Researcher: Which surface of the target does the binder cover? The target is a GTP pyrophosphokinase from Gammaproteobacteria, and we start with a 63-residue minibinder.

Target: MMRKAISPSEQLGLAIKIASEVHLGQFDKSGEPYILHPLHLMQQFLFDKELAVIAVLHDVIEDSEGTVTLNNLQDAGFSHRVCSAVQLLTHQSDQDYIDDYILGICANVDAVRVKRKDLEHNSNITRLKKLGTKDFSRLEKYHNAFVMLSDTLVTVE

Starting binder: ISGINKRLIKEANELADELEALGKVLLRFINYVRDLVRRKKRDEKALRHIISVLQEMIKEKSQ

Modelled complex:
């Protein structure tokens, strides 16, 4: 550990800036600006600013096409808590979704909390204009991931 | 067995049932993990990943 973290409030402001830049011009399946999704998740975690930061950043590495790396977030002053969770939340193309990616998230309660809300938001069918065969398969996968993550939280005191 | 004790026994059993239900949820995750270990028995990378995840989960719950 080589870098001092900036304050949680400073991290949140910086996270919003970075996410807005990375997701600019990106749209969700209903055609809405993608940035609305991480901002929705942020609002669920305002009681713990570092959880809110993790929520804002959760897709930044994955969606930046290499322009934002974990090392960039560390250098910018994001805490070890934030960087550890964001790393786990970043799906690598060589990871099996359930048995590698979601399983890895189970090791970190902050990542579990954010991913559950992410899956909840992405599973909301009222946000979709149409439902096809691919949508039902994706929803089944998201439900299975949500249950698996929820099962790990029952033991958290 | 007095009426008060009958009521206390019922309450204790109801609370124990709630704890058992929570335990069954965790057992569902544990059963998945045991099945995953069996499916990945020849995959050293997968087994090391499973061990790492379980070690971190145990560490977090012990703090």
């Amino acid at each position: 550990m080589m870098r001092k973290a900036i304050s949680p409030s400073e991290q949140l402001g910086l996270a919003i800036k970075i996410a807005s830049e990375v997701h600019l011009g990106q749209f969700d399946k209903s055609g809405e600006p993608y940035i609305l999704h991480p901002l929705h998740l942020m609002q669920q975690f305002l009681f713990d600013k570092e959880l809110a930061v993790i929520a804002v950043l959760h897709d930044v590495i994955e969606d930046s096409e290499g322009t934002v790396t974990l090392n960039n977030l560390q250098d910018a002053g994001f805490s070890h808590r934030v960087c550890s969770a964001v790393q786990l939340l970043t799906h690598q193309s060589d990871q099996d979704y359930i048995d590698d990616y979601i399983l890895g998230i189970c090791a970190n309660v902050d990542a579990v909390r954010v991913k559950r809300k992410d899956l909840e938001h992405n599973s909301n069918i009222t946000r979709l204009k149409k439902l096809g065969t691919k949508d039902f398969s994706r929803l089944e996968k998201y439900h299975n991931a949500f249950v698996m993550l929820s099962d790990t939280l029952v033991t958290v005191e | 067995i007095s009426g008060i004790n009958k009521r206390l026994i019922k309450e204790a059993n109801e609370l124990a049932d709630e704890l058992e239900a929570l335990g069954k949820v965790l057992l569902r995750f544990i059963n998945y993990v045991r099945d995953l270990v069996r499916r990945k028995k020849r995959d050293e990378k997968a087994l090391r990943h499973i061990i790492s995840v379980l070690q971190e989960m145990i560490k977090e719950k012990s703090q």

Modeller: It covers two helices and their neighbouring loops, around target residues 98 to 109 and 147 to 155. Any residue numbered above 63 is the target's; the rest are the binder's. All structures and shifts in affinity here come from computation, not experiment.

Researcher: The first step combines L22S, M57Y and E60R. In helix 1, L22 touches V154. In helix 3, M57 touches C106 and T152, while E60 meets V109 and hydrogen-bonds to its backbone.

Modeller: Predicted affinity is lower, and no reliable pose emerges. The three substitutions cannot be separated, and the starting design remains the incumbent, the best so far.

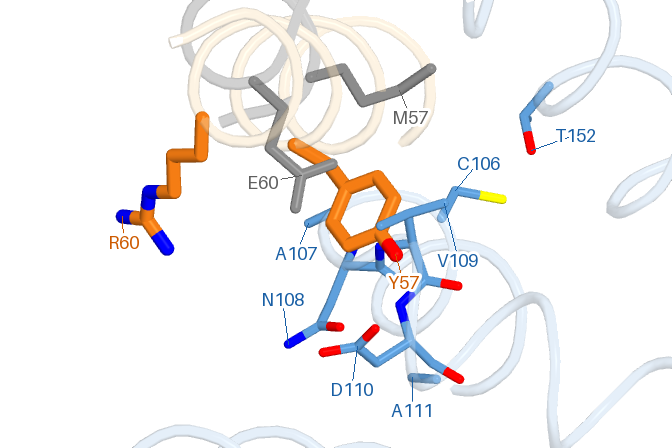
M57Y and E60R overlaid on the earlier pose near C106, V109 and T152, with old side chains gray, new ones orange and target residues blue. These views use one predicted model apiece and draw its polar contacts as dashes; the text counts only contacts that most of the models share.

Researcher: And M57R alone, at that contact with C106 and T152?

Modeller: It is predicted to bind more weakly, again with an uncertain pose. A charge probably suits this partly nonpolar spot less than methionine does.

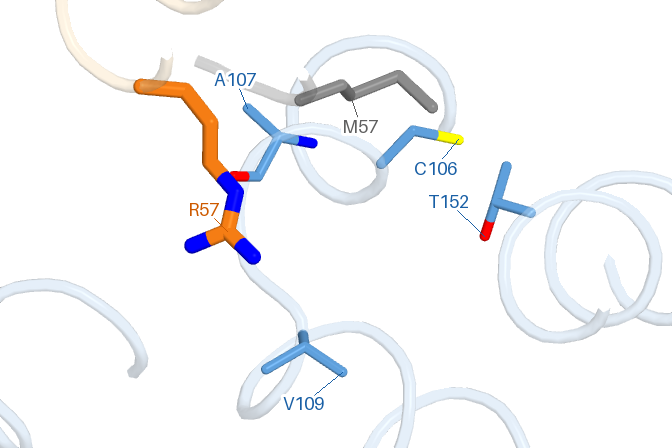
M57R overlaid on the earlier pose beside C106 and T152.

Researcher: What about E60N, replacing the glutamate against V109?

Modeller: Predicted affinity is higher, making this the incumbent. N60 hydrogen-bonds to the backbone of A107 instead; a short, neutral amide may fit that edge more easily.

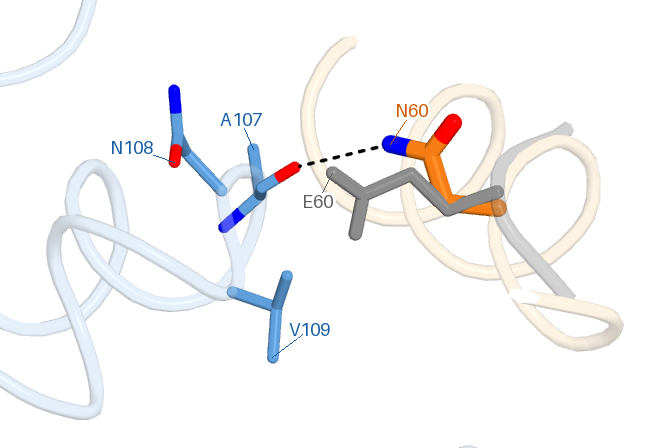
E60N near A107, N108 and V109.

Researcher: In helix 2, R28 forms a salt bridge with D151. What does R28A do?

Modeller: The variant is predicted to bind far more weakly and cannot be placed with confidence. Alanine has neither the reach nor the charge to pair with D151, which likely explains the loss.

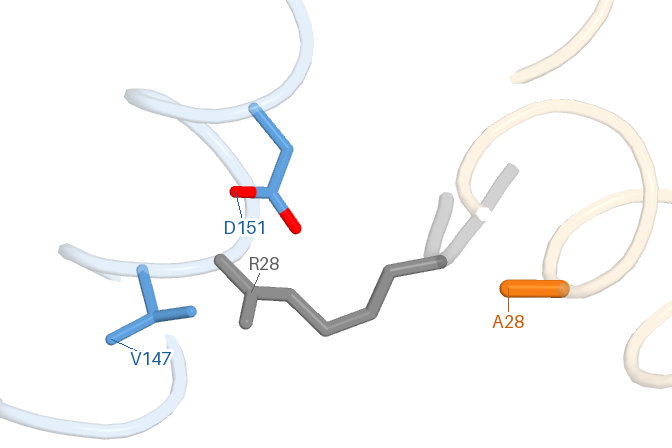
R28A overlaid on the earlier pose near V147 and D151.

Researcher: One turn along, Y32 hydrogen-bonds to D99 and rests on M148. How does Y32V fare?

Modeller: Predicted affinity is much lower, with no dependable pose. Valine lacks both ring and hydroxyl, so it presumably cannot span those partners.

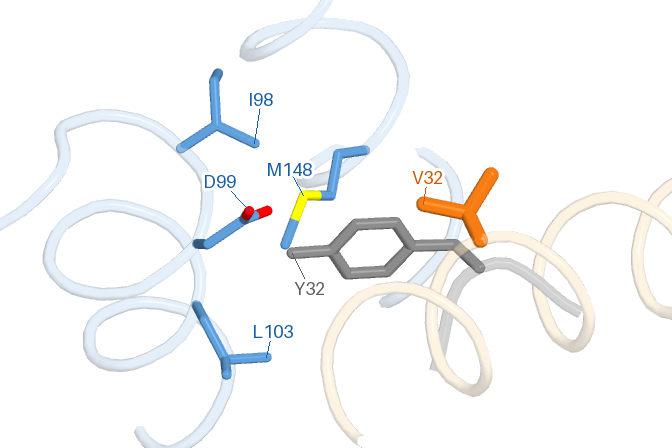
Y32V overlaid on the earlier pose near D99 and M148.

Researcher: V25, in the loop before helix 2, touches D151 and V154. And with V25R?

Modeller: That is predicted to bind more tightly and becomes the incumbent. R25 still touches D151 and hydrogen-bonds to the S150 backbone, while R28 gains packing with D151, and F29 with L103. A long hydrogen-bond donor may suit this acidic edge.

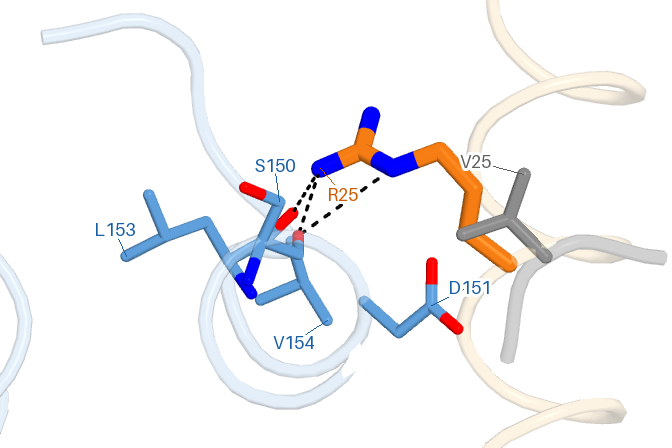
V25R near S150, D151 and V154.

Researcher: F29, in helix 2, now sits against L103, C106, M148 and T152. What happens with F29Y?

Modeller: Predicted affinity is far lower, and the pose is unresolved. The added hydroxyl may find neither room nor a partner in this largely nonpolar patch.

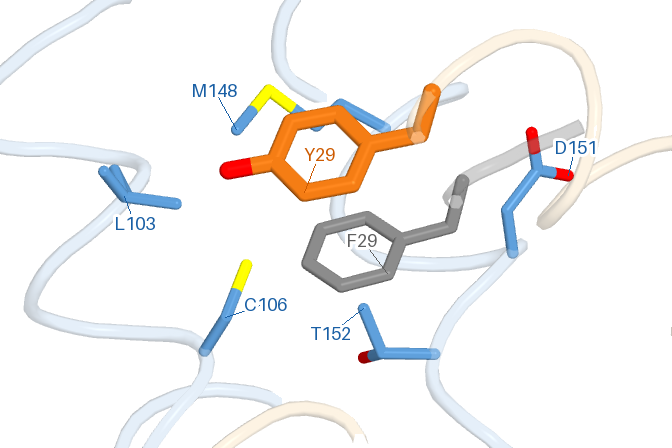
F29Y overlaid on the earlier pose among L103, C106, M148 and T152.

Researcher: Back in the loop, L26 touches V154. What about L26R?

Modeller: This variant is predicted to bind much more tightly and takes over as incumbent. R26 lies against D151, and their backbones hydrogen-bond. R25 trades S150 and D151 for T152, Y32 gains I98, and F29 loses L103. The loop seems to reseat, perhaps helped by positive charge near D151.

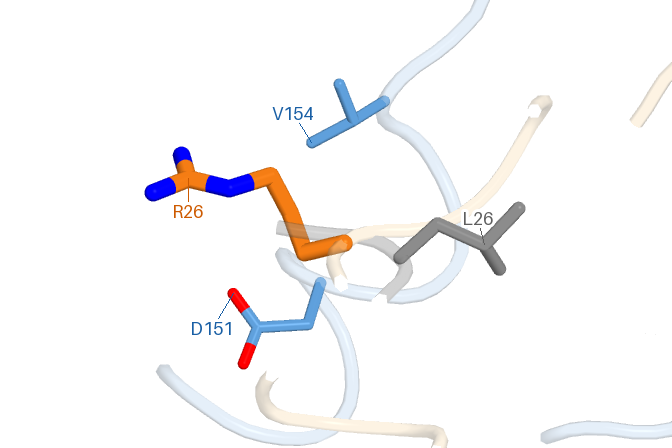
L26R beside D151 and V154.

Researcher: I9, in helix 1, has no lasting contact with the target. Does I9V matter?

Modeller: Predicted affinity is essentially unchanged, so the incumbent stays. V9 makes no lasting contact either, which fits a mild change away from the interface.

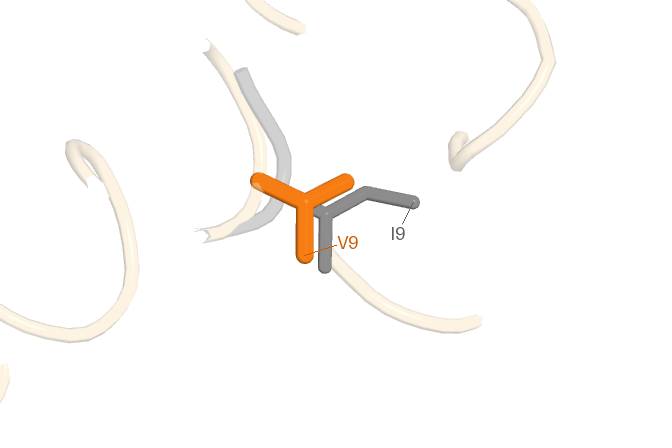
I9V, with no target residue close enough to draw.

Researcher: Take F29D, M57S and Q63Y together. F29 touches C106, M148, D151 and T152; M57 touches C106 and T152; the terminal Q63 grazes V109.

Modeller: Predicted affinity is much lower, without a trustworthy pose. Losing two nonpolar side chains is a plausible cause, though no substitution is isolated.

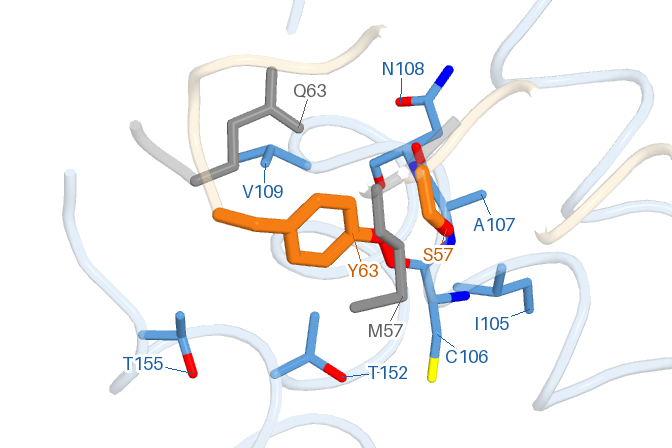
Q63Y and M57S near C106, V109 and T152.

Researcher: What about R25V, L36A and N60E? R25 touches T152, L36 in helix 2 meets D99, and N60 only brushes A107.

Modeller: The combination is predicted to bind more tightly and is the new incumbent. V25 keeps T152, A36 loses steady contact, and E60 skims A107 and V109. K40 gains a salt bridge with D99, and K61 a hydrogen bond to the T152 backbone. Trimming L36 may let K40 in, but credit belongs to the set, which also undoes two earlier substitutions.

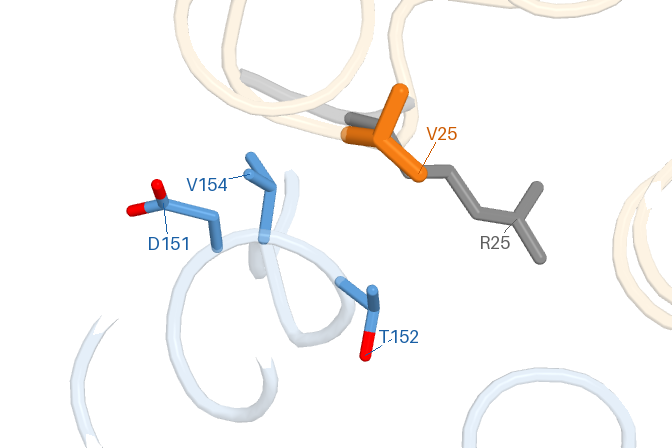
R25V near D151, T152 and V154.

Researcher: Y32 now contacts I98 and M148 and still hydrogen-bonds to D99. And Y32L?

Modeller: Predicted affinity is lower. L32 retains only M148, suggesting that, as with valine, an aliphatic side chain cannot replace the ring and hydroxyl.

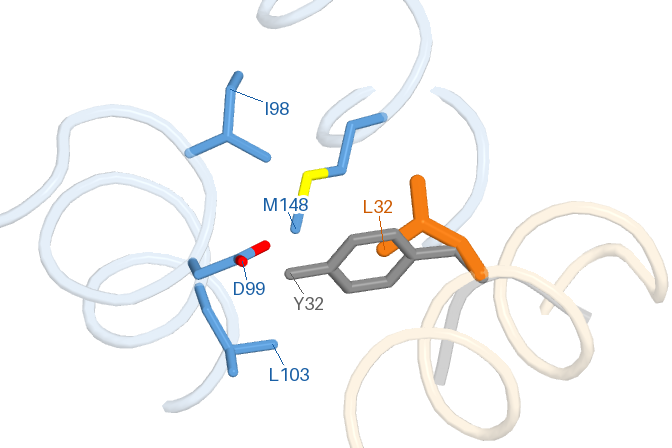
Y32L near I98, D99 and M148.

Researcher: How about K24Y, R26K and M57H? In the loop, K24 grazes T152 and V154, while R26 touches D151 and V154 and makes its backbone bond. M57 lies on C106 and T152.

Modeller: That set is predicted to bind far more weakly. Y24 reaches V156, K26 keeps D151 but loses V154, and H57 swaps its packing for a hydrogen bond to the C106 backbone. F29 and H49 gain L103, while K61 loses its bond to T152. Lost packing may outweigh the gains, but the cause cannot be pinned to one substitution.

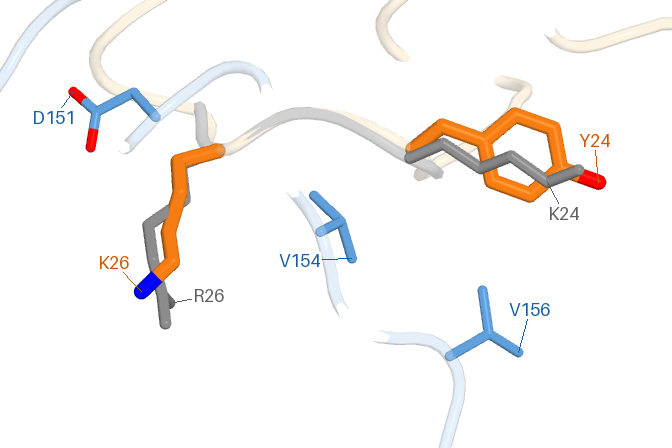
R26K and K24Y near D151, V154 and V156.

Researcher: What does F29Q do to the contact with C106, M148 and T152?

Modeller: Predicted affinity is much lower. Q29 touches D151 and hydrogen-bonds to T152, but leaves C106 and M148. Polar contacts reshuffle: R26 exchanges its backbone bond for a salt bridge with D151, and K40 loses its bridge with D99. As with tyrosine, added polarity seems unsuited to this patch.

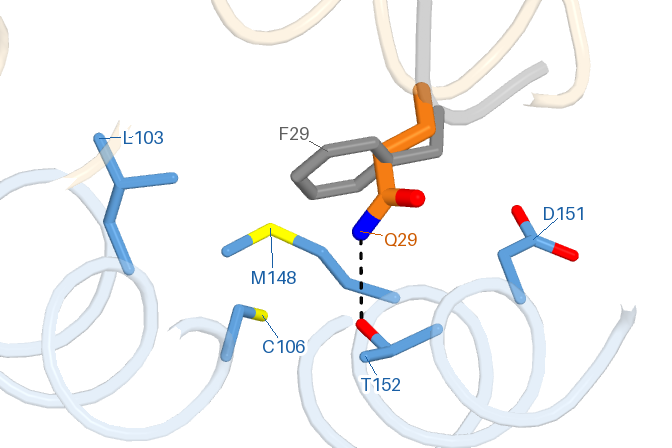
F29Q among C106, M148, D151 and T152.

Researcher: Consider V25S, R26Q and Y32M. V25 touches T152, R26 holds D151 and V154, and Y32 meets I98, D99 and M148.

Modeller: Together they are predicted to bind much more weakly. S25 and Q26 add hydrogen bonds to the backbones of T152 and V154, but M32 keeps only M148. Losing tyrosine probably contributes, given the earlier steps, and losing the loop's arginine might too.

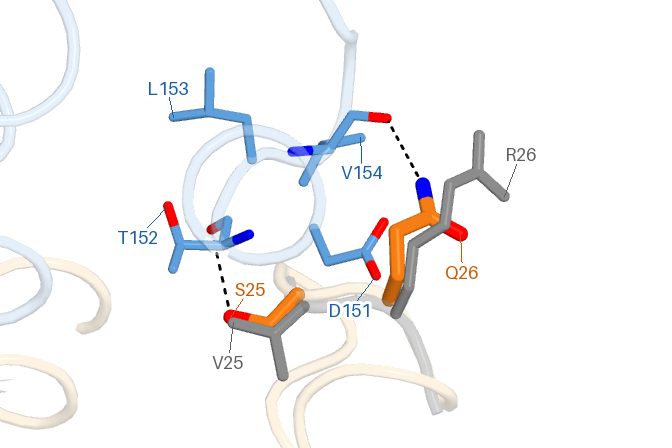
R26Q and V25S near D151, T152 and V154.

Researcher: And R28K, R39N and M57F? R28 touches V147 and pairs with D151, R39 in helix 2 pairs with D99, and M57 meets C106 and T152.

Modeller: Predicted affinity is far lower, and no convincing pose appears. Two salt bridges and a packing contact are at stake at once, so the cause is unresolved.

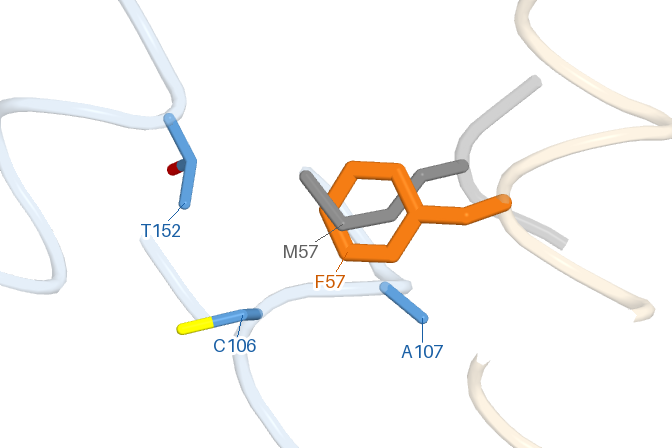
M57F near C106, A107 and T152.

Researcher: V53, in helix 3, nestles against L103, C106 and A107. What about V53R?

Modeller: It is predicted to bind more weakly. R53 touches L103 and G104 but leaves C106 and A107, and E56 also loses A107, although M57 gains it and F29 gains L103. Arginine is probably too long and polar for this spot.

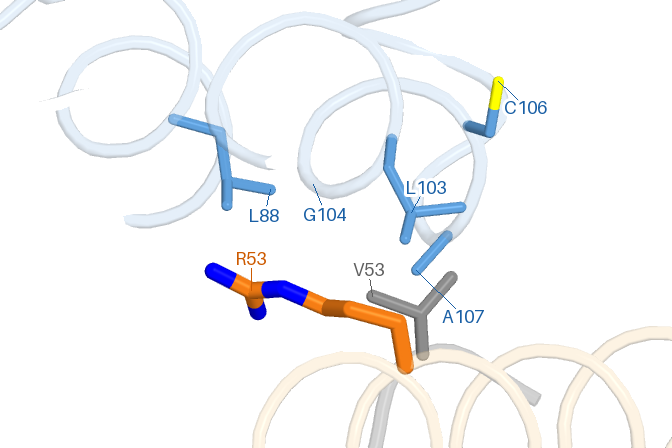
V53R near L103, G104, C106 and A107.

Researcher: Which design is best overall?

Modeller: The incumbent from the R25V, L36A and N60E step. It differs from the start only by L26R and L36A, yet its predicted affinity is far higher, and its interface is confidently modelled.

Final binder: ISGINKRLIKEANELADELEALGKVRLRFINYVRDAVRRKKRDEKALRHIISVLQEMIKEKSQ

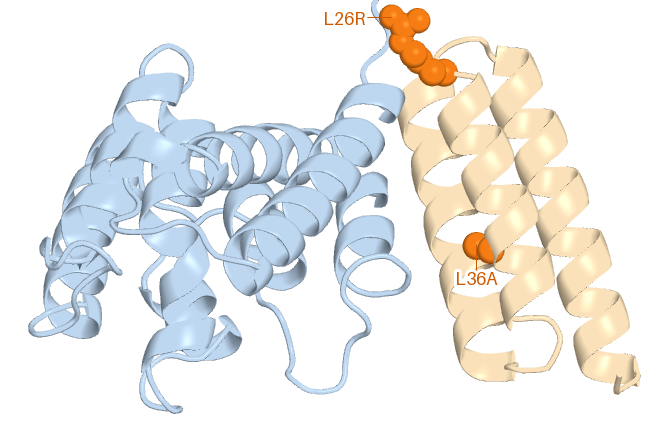
The final complex, with the target pale blue, the binder pale orange and side chains that differ from the start as orange spheres.

Researcher: So what does this target want from a binder?

Modeller: The predictions favor a nonpolar centre with a polar rim. Phenylalanine at 29, compact valine at 53 and methionine at 57 cover the patch around C106. Tyrosine at 32 links I98 and M148 to D99. Arginines at 26 and 28 address D151, and the one at 26 brings the largest predicted gain. R39 and K40 pair with D99, and H49 hydrogen-bonds to D100, though none is tested alone; nor is alanine at 36. Preferences at 25 and 60 may depend on their neighbours. The predictions argue against added polarity at 29, arginine at 53 or 57, aliphatic replacements at 32 and shortening R28 to alanine. New hydrogen bonds do not appear to compensate for lost central packing.